Mutating an antibody Fv against a DUF4242 domain-containing protein

The target was a DUF4242 domain-containing protein from Ignavibacteria, and the sequence used may be just one domain of it.

Target sequence: MFISVKHDISNPQEFWSIAEKAIPNLPAGVKLHSSFPTSDMGTAFCLWEVESLDGFKDYLESATGHVSKNNYYVIDEKVAIGLPK

Starting antibody Fv: VH: EVQLVESGGVLVKPGGSLKLSCAASGFTINKYSMSWVRQTPEKRLEWVATINGLTGLAYYTDDVKGRFTVSRDNARNNLFLQMSHLRSEDTGIYYCSRFDQATGRSFWGRGTTLTVSS VL: DIQMTQSPTSLSVSVGETVTITCRISENSDDEVAWYQQKEGKSPQLLVYAADNLEDGVPSRFSGSGSGTQYSLKINSLQSEDFGNYYCQHDYFGIWTFGGGTKVEIK

Backbone model:
Amino acid sequence: MFISVKHDISNPQEFWSIAEKAIPNLPAGVKLHSSFPTSDMGTAFCLWEVESLDGFKDYLESATGHVSKNNYYVIDEKVAIGLPK
Amino acid sequence: EVQLVESGGVLVKPGGSLKLSCAASGFTINKYSMSWVRQTPEKRLEWVATINGLTGLAYYTDDVKGRFTVSRDNARNNLFLQMSHLRSEDTGIYYCSRFDQATGRSFWGRGTTLTVSS
Amino acid sequence: DIQMTQSPTSLSVSVGETVTITCRISENSDDEVAWYQQKEGKSPQLLVYAADNLEDGVPSRFSGSGSGTQYSLKINSLQSEDFGNYYCQHDYFGIWTFGGGTKVEIK
């Protein structure tokens, strides 16, 4: 399933360093397809492909919850435009 | 083979400006964090700055904020340290370093020497 | 700000002796500690990363240990090529703090 996540980042230095560390070592069943930071680096829109929403939320909150507020949006794949194939 | 070659270190008067370069080969610099570290004449190592490989966001030690800027040219695989308002305490050997945030492993260049003296 | 206290500042030792260098960190670390060797006229070289992982090509007489606020580098049966300066380093997501260094020299 595809999940869009909006990160409202409170500590950009730590958040983006966590991202650099984590992206090469994502858990099985978690893929990052796109990351779109805003120009002030205080917000990011990310597209994830995951096996489980609850498992993914647990992972992402554990990794980033102390430095960002994350909002999760399940994507309707039938009508989405530009999803990775 | 991974290589990091720093250059541009010279004698500069206090208040002066200088740009250091680090030429990287054997890897792509925007796949790693890149750091500048200086070694004082007393042999102490001091972290200066890190640029995040993923985003290009840079962070600095407090002593150099507002005076130093890290940048990179990803097309030419070069890292830079632009320095201004140089002080005698900025004297030292400047190393660039590749840092793998996923493992904690680092690789260091050979250094370039900056002397700030009247 | 994280502070690191490295001890001793210097050691005068003979070949074949066992050396232990200690680094104390002002806050708990998640084992994000590295150790470096610097020989005269050379750049620092990584010996140990993530507290206890030996870098490739580093002799097995070197080992790292510790957790929390205290970390150590041990050199078993020191060799003549091991003389030089040693530094501990803490990493916080690309922000580095170094210990003051330890000079290991011939007795």
């Amino acid at each position: 399933m595809f999940i869009s996540v909006k990160h409202d980042i409170s500590n950009p230095q730590e958040f983006w360093s966590i991202a650099e560390k984590a992206i090469p070592n994502l858990p099985a069943g978690v893929k990052l397809h796109s990351s779109f930071p805003t120009s002030d680096m205080g917000t990011a829109f990310c597209l994830w492909e995951v096996e489980s929403l609850d498992g993914f939320k647990d992972y992402l909150e554990s990794a980033t919850g102390h430095v960002s507020k994350n909002n999760y949006y399940v994507i309707d794949e039938k009508v989405a435009i530009g999803l990775p194939k | 083979e991974v290589q990091l070659v720093e250059s541009g270190g010279v004698l500069v008067k206090p208040g002066g400006s200088l740009k250091l370069s680090c030429a990287a080969s054997g890897f792509t610099i925007n796949k790693y964090s890149m750091s500048w570290v200086r070694q004082t004449p007393e042999k102490r190592l001091e972290w200066v700055a890190t640029i995040n490989g993923l985003t290009g966001l840079a962070y600095y030690t407090d002593d150099v904020k507002g005076r130093f800027t890290v940048s990179r040219d990803n097309a030419r695989n070069n890292l830079f340290l632009q320095m201004s308002h140089l002080r005698s305490e900025d004297t030292g050997i400047y190393y660039c370093s590749r840092f793998d945030q996923a493992t904690g492993r680092s690789f260091w260049g050979r250094g370039t020497t900056l002397t700030v003296s009247s | 700000d994280i502070q690191m206290t490295q001890s001793p500042t210097s050691l005068s030792v003979s070949v074949g002796e066992t050396v232990t260098i200690t680094c104390r960190i002002s806050e708990n670390s998640d084992d994000e500690v590295a150790w470096y060797q610097q020989k005269e006229g050379k750049s620092p070289q990584l010996l140990v990363y993530a507290a206890d992982n030996l870098e490739d090509g580093v002799p097995s007489r070197f080992s790292g240990s510790g957790s929390g606020t205290q970390y150590s580098l041990k050199i078993n049966s020191l060799q003549s090529e091991d003389f030089g300066n040693y530094y501990c380093q803490h990493d916080y997501f690309g922000i580095w703090t170094f210990g003051g260094g330890t000079k290991v020299e011939i007795k």

The site lay along the target's helical stretch from Pro12 to Ile23, together with loop residues Pro24, Asn25, Met41 and His66 and strand residue Pro37. Every structure and outcome here was computed, and no binding was measured. Antibody residues are marked VH or VL and numbered sequentially along each chain, not by a standard antibody scheme.

Each candidate was made from the best design so far, the incumbent, and compared with it. The first incumbent was the starting Fv, which could not be placed reliably on the target.

Candidate 1 combined VH S33N in CDR-H1, G53I and L54F in CDR-H2, and A102L in CDR-H3. The old residues had no assignable contacts. The modelled interaction got weaker, and the starting Fv remained the incumbent. All the replacements added bulk, but the pose stayed uncertain and offered no explanation.

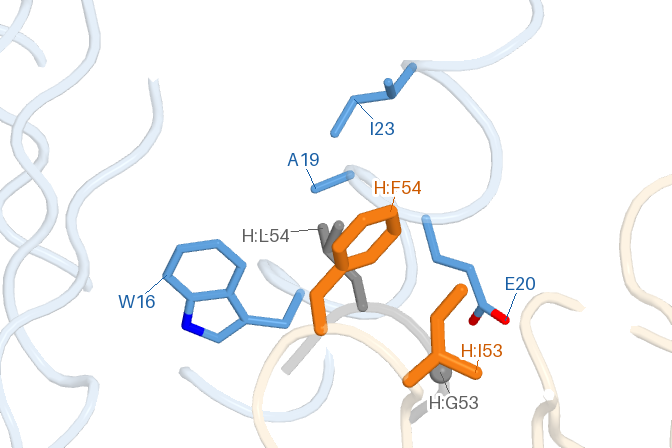
VH L54F and G53I are shown with old side chains in gray, new ones in orange, and target Trp16, Ala19, Glu20 and Ile23 in blue. Here and below, any dashes link polar atoms that lie close in one sampled model; the description keeps to bonds found in a majority of the models.

Candidate 2 carried VH Q101R, putting a positive charge in CDR-H3 in place of a glutamine with no known partner. This weakened the modelled interaction and was set aside. The arginine had no dependable contacts to interpret.

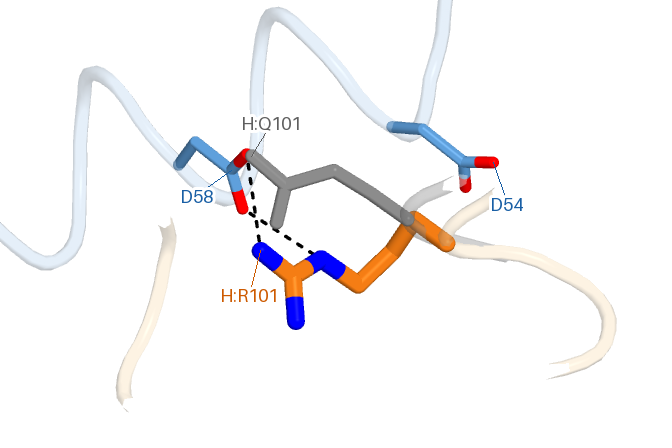
VH Q101R is shown with target Asp54 and Asp58, the old binder laid onto the new pose.

Candidate 3 introduced VL F93H in CDR-L3, exchanging a phenylalanine of unknown contacts for a smaller, polar ring. The modelled interaction came out weaker, so the incumbent stayed. The placement was again too doubtful to suggest why.

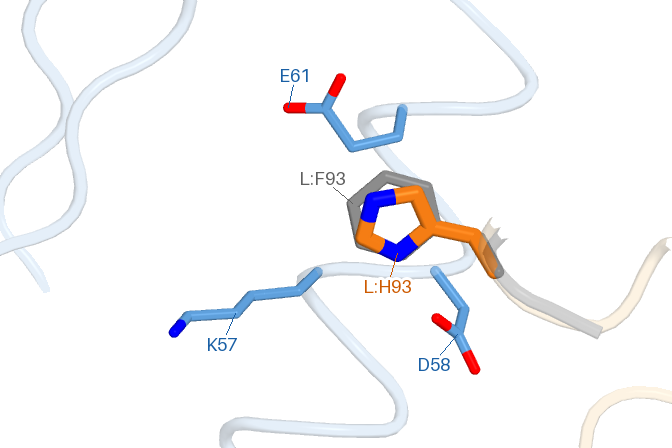
VL F93H appears with target Lys57, Asp58 and Glu61, the old binder superimposed on the new pose.

Candidate 4 tested VH Y59R in CDR-H2, where the tyrosine's contacts were likewise undefined. Trading the ring for a flexible, charged side chain made the modelled interaction weaker, and the mutation was dropped. No trustworthy pose emerged.

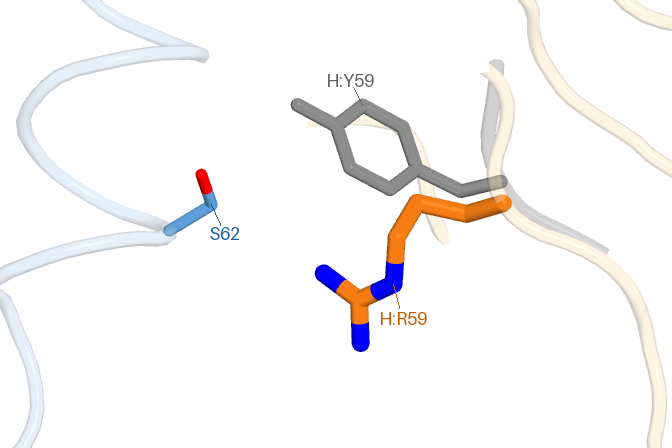
VH Y59R is drawn with target Ser62, the old binder overlaid on the new pose.

Candidate 5 made VH T55V in CDR-H2, replacing the hydroxyl of a threonine, whose partners were unknown, with a methyl group. The modelled interaction got much stronger, and this candidate became the incumbent. The Fv now took a defined pose, with VH Val55 against target Trp16 and Met41. Valine and threonine have nearly the same shape, so the gain probably came from presenting a wholly nonpolar surface to these hydrophobic residues.

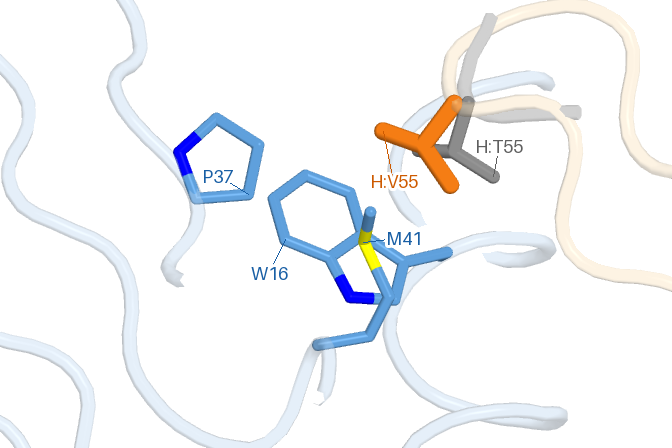
VH T55V is shown with target Trp16, Pro37 and Met41.

Candidate 6 paired VH N52R with VH A102Y. VH Asn52 had rested on target Trp16 and hydrogen-bonded to its backbone and to Glu20, while VH Ala102 had grazed target Lys21 and Asn25. The modelled interaction became far weaker, and neither mutation was kept. The defined pose disappeared. Arginine may have been too long to reproduce the asparagine's close hydrogen bonds, though the bulky tyrosine could also have been responsible.

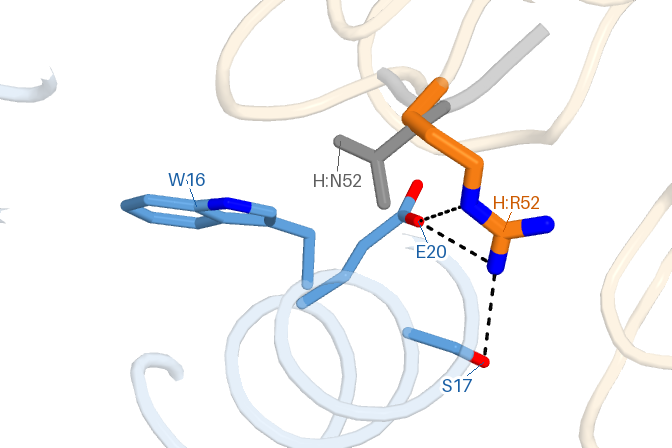
VH N52R is shown with target Trp16, Ser17 and Glu20.

Candidate 7 joined VH Y59H to VL Y92K. The VH tyrosine had leaned on target Gln13 and hydrogen-bonded to Ser17, and the VL tyrosine had both packed against and hydrogen-bonded to target Glu14. The modelled interaction was essentially unchanged, leaving the incumbent in place. VH His59 kept only the Gln13 contact, VL Lys92 found no lasting partner, and VH Gln101 gained packing on target Ser17. Neither tyrosine's hydrogen bond therefore seemed essential.

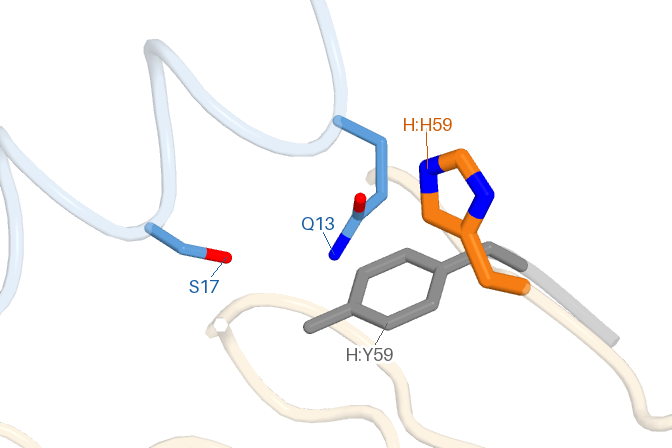
VH Y59H is shown with target Gln13 and Ser17.

Candidate 8 changed CDR-H1 with VH Y32R and S33N. VH Tyr32 had only brushed target Glu20, whereas VH Ser33 had hydrogen-bonded to it through both backbone and side chain. A much weaker modelled interaction followed, and the incumbent stood. The pose became unreliable. Disturbing the serine's close fit to Glu20 was a plausible cause, although the arginine's effect could not be separated from it.

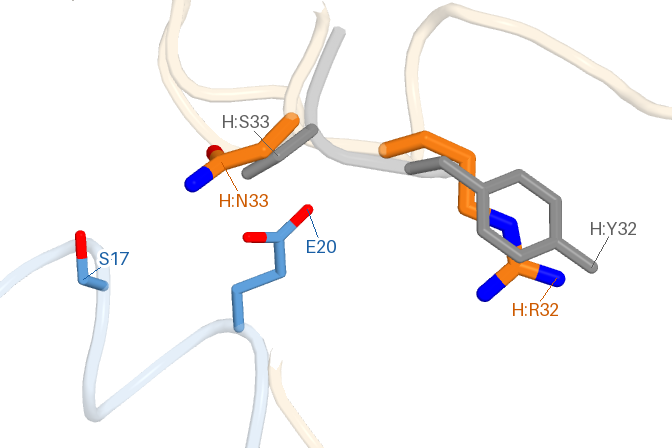
VH S33N and Y32R are shown with target Ser17 and Glu20.

Candidate 9 carried VH S33T, G53R and V55L along with VL F93L. VH Ser33 and the backbone of VH Gly53 had hydrogen-bonded to target Glu20, and VH Val55 had covered target Trp16 and Met41. VL Phe93 had lain against target Ser17, Ile18 and Lys21, with a backbone hydrogen bond to Ser17. The modelled interaction weakened sharply, and the set was discarded. No clear pose remained. Crowding around Glu20 may have contributed, but no single mutation could be blamed.

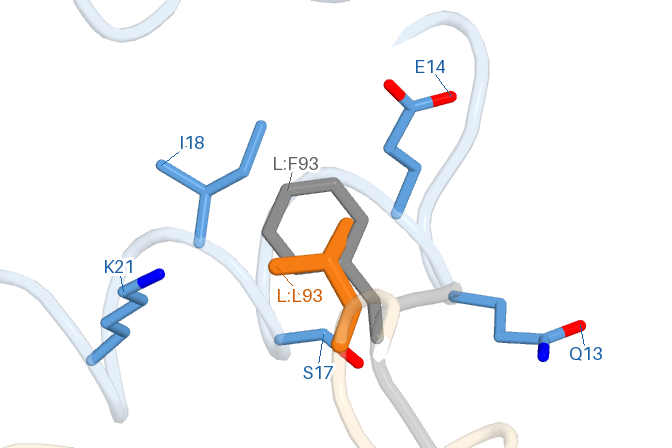
VL F93L is shown with target Gln13, Glu14, Ser17, Ile18 and Lys21.

Candidate 10 brought together VH S33N, L57M and Y59F and VL F93W. Besides the contacts just described for VH Ser33 and VL Phe93, these touched on VH Leu57's packing against target Pro12 and Gln13 and VH Tyr59's contacts with target Gln13 and Ser17. The modelled interaction was far weaker, so nothing was carried forward. The Fv again lacked a settled placement. Every candidate that replaced VH Ser33 had fared worse, which suggested a need for serine there, though it was never mutated alone.

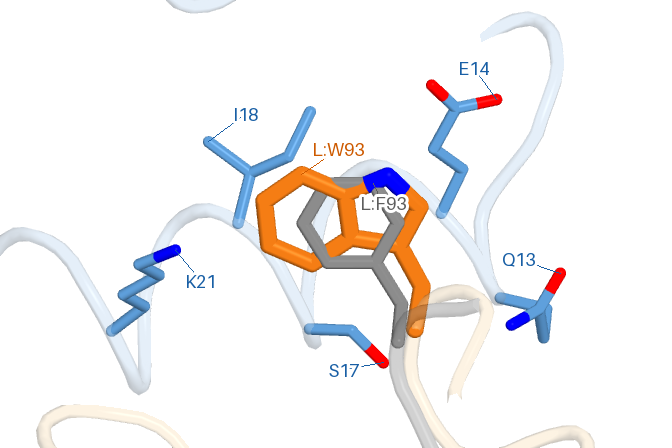
VL F93W is drawn with target Gln13, Glu14, Ser17, Ile18 and Lys21.

Candidate 11 put in smaller side chains with VH Y32S and L57A and VL Y92L and F93S. In that order, the old residues had grazed target Glu20, covered Pro12 and Gln13, engaged Glu14, and lain across Ser17, Ile18 and Lys21. The modelled interaction got much weaker, and the incumbent was retained. The pose dissolved, perhaps because so much packing surface was removed at once.

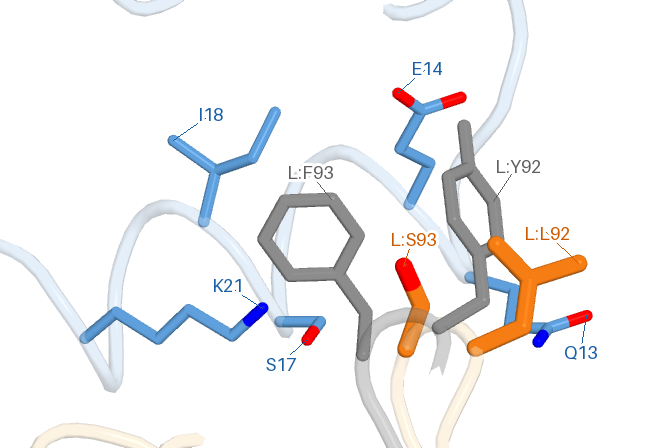
VL F93S and Y92L are shown with target Gln13, Glu14, Ser17, Ile18 and Lys21.

Candidate 12 made VL I95V, shortening a CDR-L3 residue that had only just reached target Gln13. The modelled interaction stayed about the same, and the isoleucine was kept. Valine made the same glancing contact, so the lost carbon apparently mattered little.

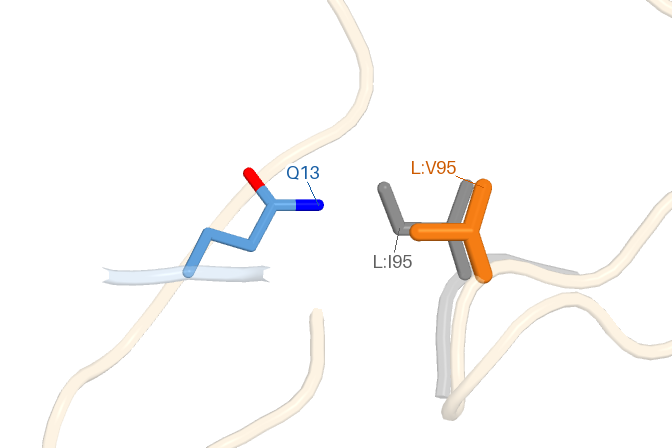
VL I95V is shown with target Gln13.

Candidate 13 combined VH N30D, F99Y and Q101R with VL F93H. VH Asn30 had no persistent contact, VH Phe99 had skimmed target Glu20, VH Gln101 had packed on target Glu20 and Lys21, and VL Phe93 had engaged target Ser17, Ile18 and Lys21. The modelled interaction got stronger, making this the new incumbent. VH Arg101 lay along target Ser17, Glu20 and Lys21 and formed a salt bridge with Glu20. VL His93 hydrogen-bonded to target Glu14, packed on Glu14 and Ile18, and made backbone hydrogen bonds to Gln13 and Ser17. VL Glu32 and Ile95 gained packing on target Lys21 and Gln13, respectively, while VL Tyr92 lost its hold on Glu14. VH Asp30 and Tyr99 had no steady partners. The arginine and histidine plausibly suited the helix's glutamates, but neither was isolated here. Each alone had weakened the starting Fv's modelled interaction, so any benefit probably depended on the surrounding sequence and an established pose.

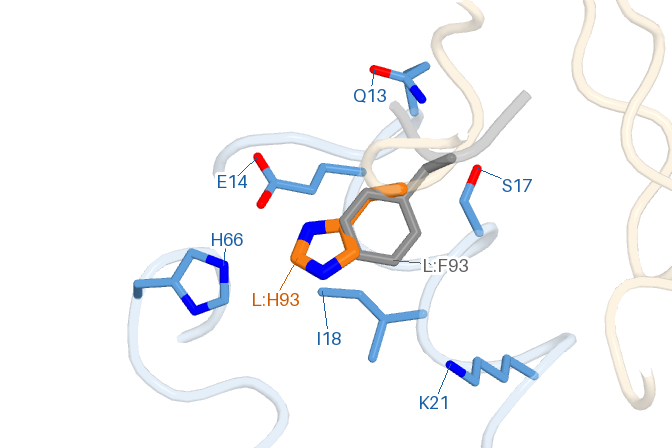
VL F93H is shown with target Gln13, Glu14, Ser17, Ile18, Lys21 and His66.

Candidate 14 altered CDR-H3 with VH Y99H and S106T, at positions where neither old residue had held a steady target contact. The modelled interaction grew stronger, and both mutations passed into the incumbent. VH His99 just reached target Glu20, VH Thr106 made no lasting contact, and VL Tyr92 regained its hydrogen bond to target Glu14. These contacts explained little, and the effect may have come indirectly through loop shape.

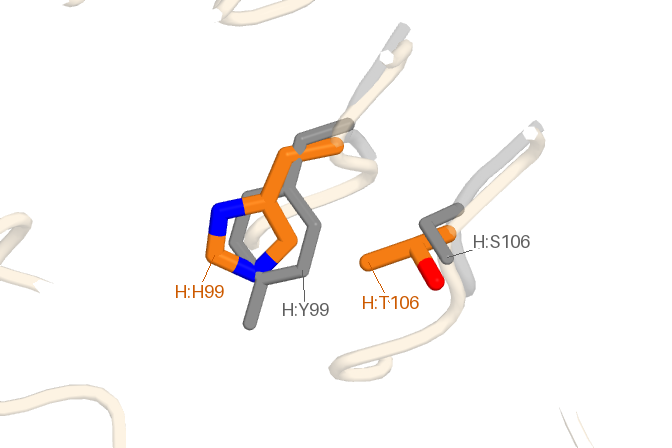
VH Y99H and S106T are shown, with no target residue near enough to draw.

Candidate 15 paired VH Y59F with VL G94L. VH Tyr59 had been packing on target Gln13, and VL Gly94 had lightly touched target Gln13 and Ser17. The modelled interaction became much weaker, so the incumbent held. VH Phe59 preserved the Gln13 contact, while VL Leu94 pressed on target Ser17 and VH Arg101 lost its packing there. The leucine was the likelier cause, perhaps intruding where glycine had left room, but it was not tested separately.

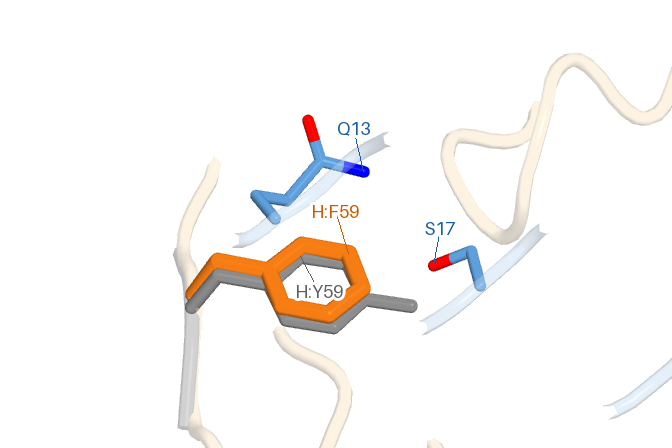
VH Y59F is drawn with target Gln13 and Ser17.

Candidate 14 was the best design overall, with a confidently predicted interface and a far stronger modelled interaction than the starting Fv. It carried VH N30D, T55V, F99H, Q101R and S106T, and VL F93H.

Final Fv: VH: EVQLVESGGVLVKPGGSLKLSCAASGFTIDKYSMSWVRQTPEKRLEWVATINGLVGLAYYTDDVKGRFTVSRDNARNNLFLQMSHLRSEDTGIYYCSRHDRATGRTFWGRGTTLTVSS VL: DIQMTQSPTSLSVSVGETVTITCRISENSDDEVAWYQQKEGKSPQLLVYAADNLEDGVPSRFSGSGSGTQYSLKINSLQSEDFGNYYCQHDYHGIWTFGGGTKVEIK

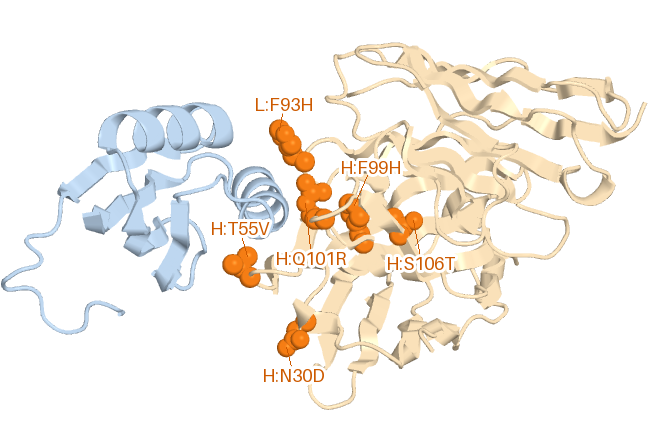
The whole final complex is shown with the target in pale blue, the binder in pale orange, and side chains that differ from the start as orange spheres.

The predictions favored a binder that covered the target's hydrophobic residues with aliphatic side chains. VH Val55, on target Trp16 and Met41, was the only mutation shown to help by itself. Beside it, VH Leu54 covered target Trp16, Ala19, Glu20 and Ile23, and VH Leu57 covered Pro12 and Gln13.

Around target Glu20, the models favored compact hydrogen-bonding partners: VH Ser33, Asn52 and the backbone of Gly53. Once the pose was established, they also favored a design with longer or polar side chains along the helix. VH Arg101 ended up packed on target Ser17, Glu20 and Lys21 and hydrogen-bonded to the Ser17 backbone, without its earlier salt bridge. VL His93 and Tyr92 hydrogen-bonded to target Glu14, VL Glu32 formed a salt bridge with Lys21, and the small VH Ala102 met Pro24 and Asn25. VH position 59 and VL positions 92 and 95 appeared more tolerant.

The predictions argued against the polar threonine at VH position 55 and, on the less certain evidence of combined mutations, against added bulk at VH positions 33, 52 and 53 or VL position 94, or shrinking several packing residues at once.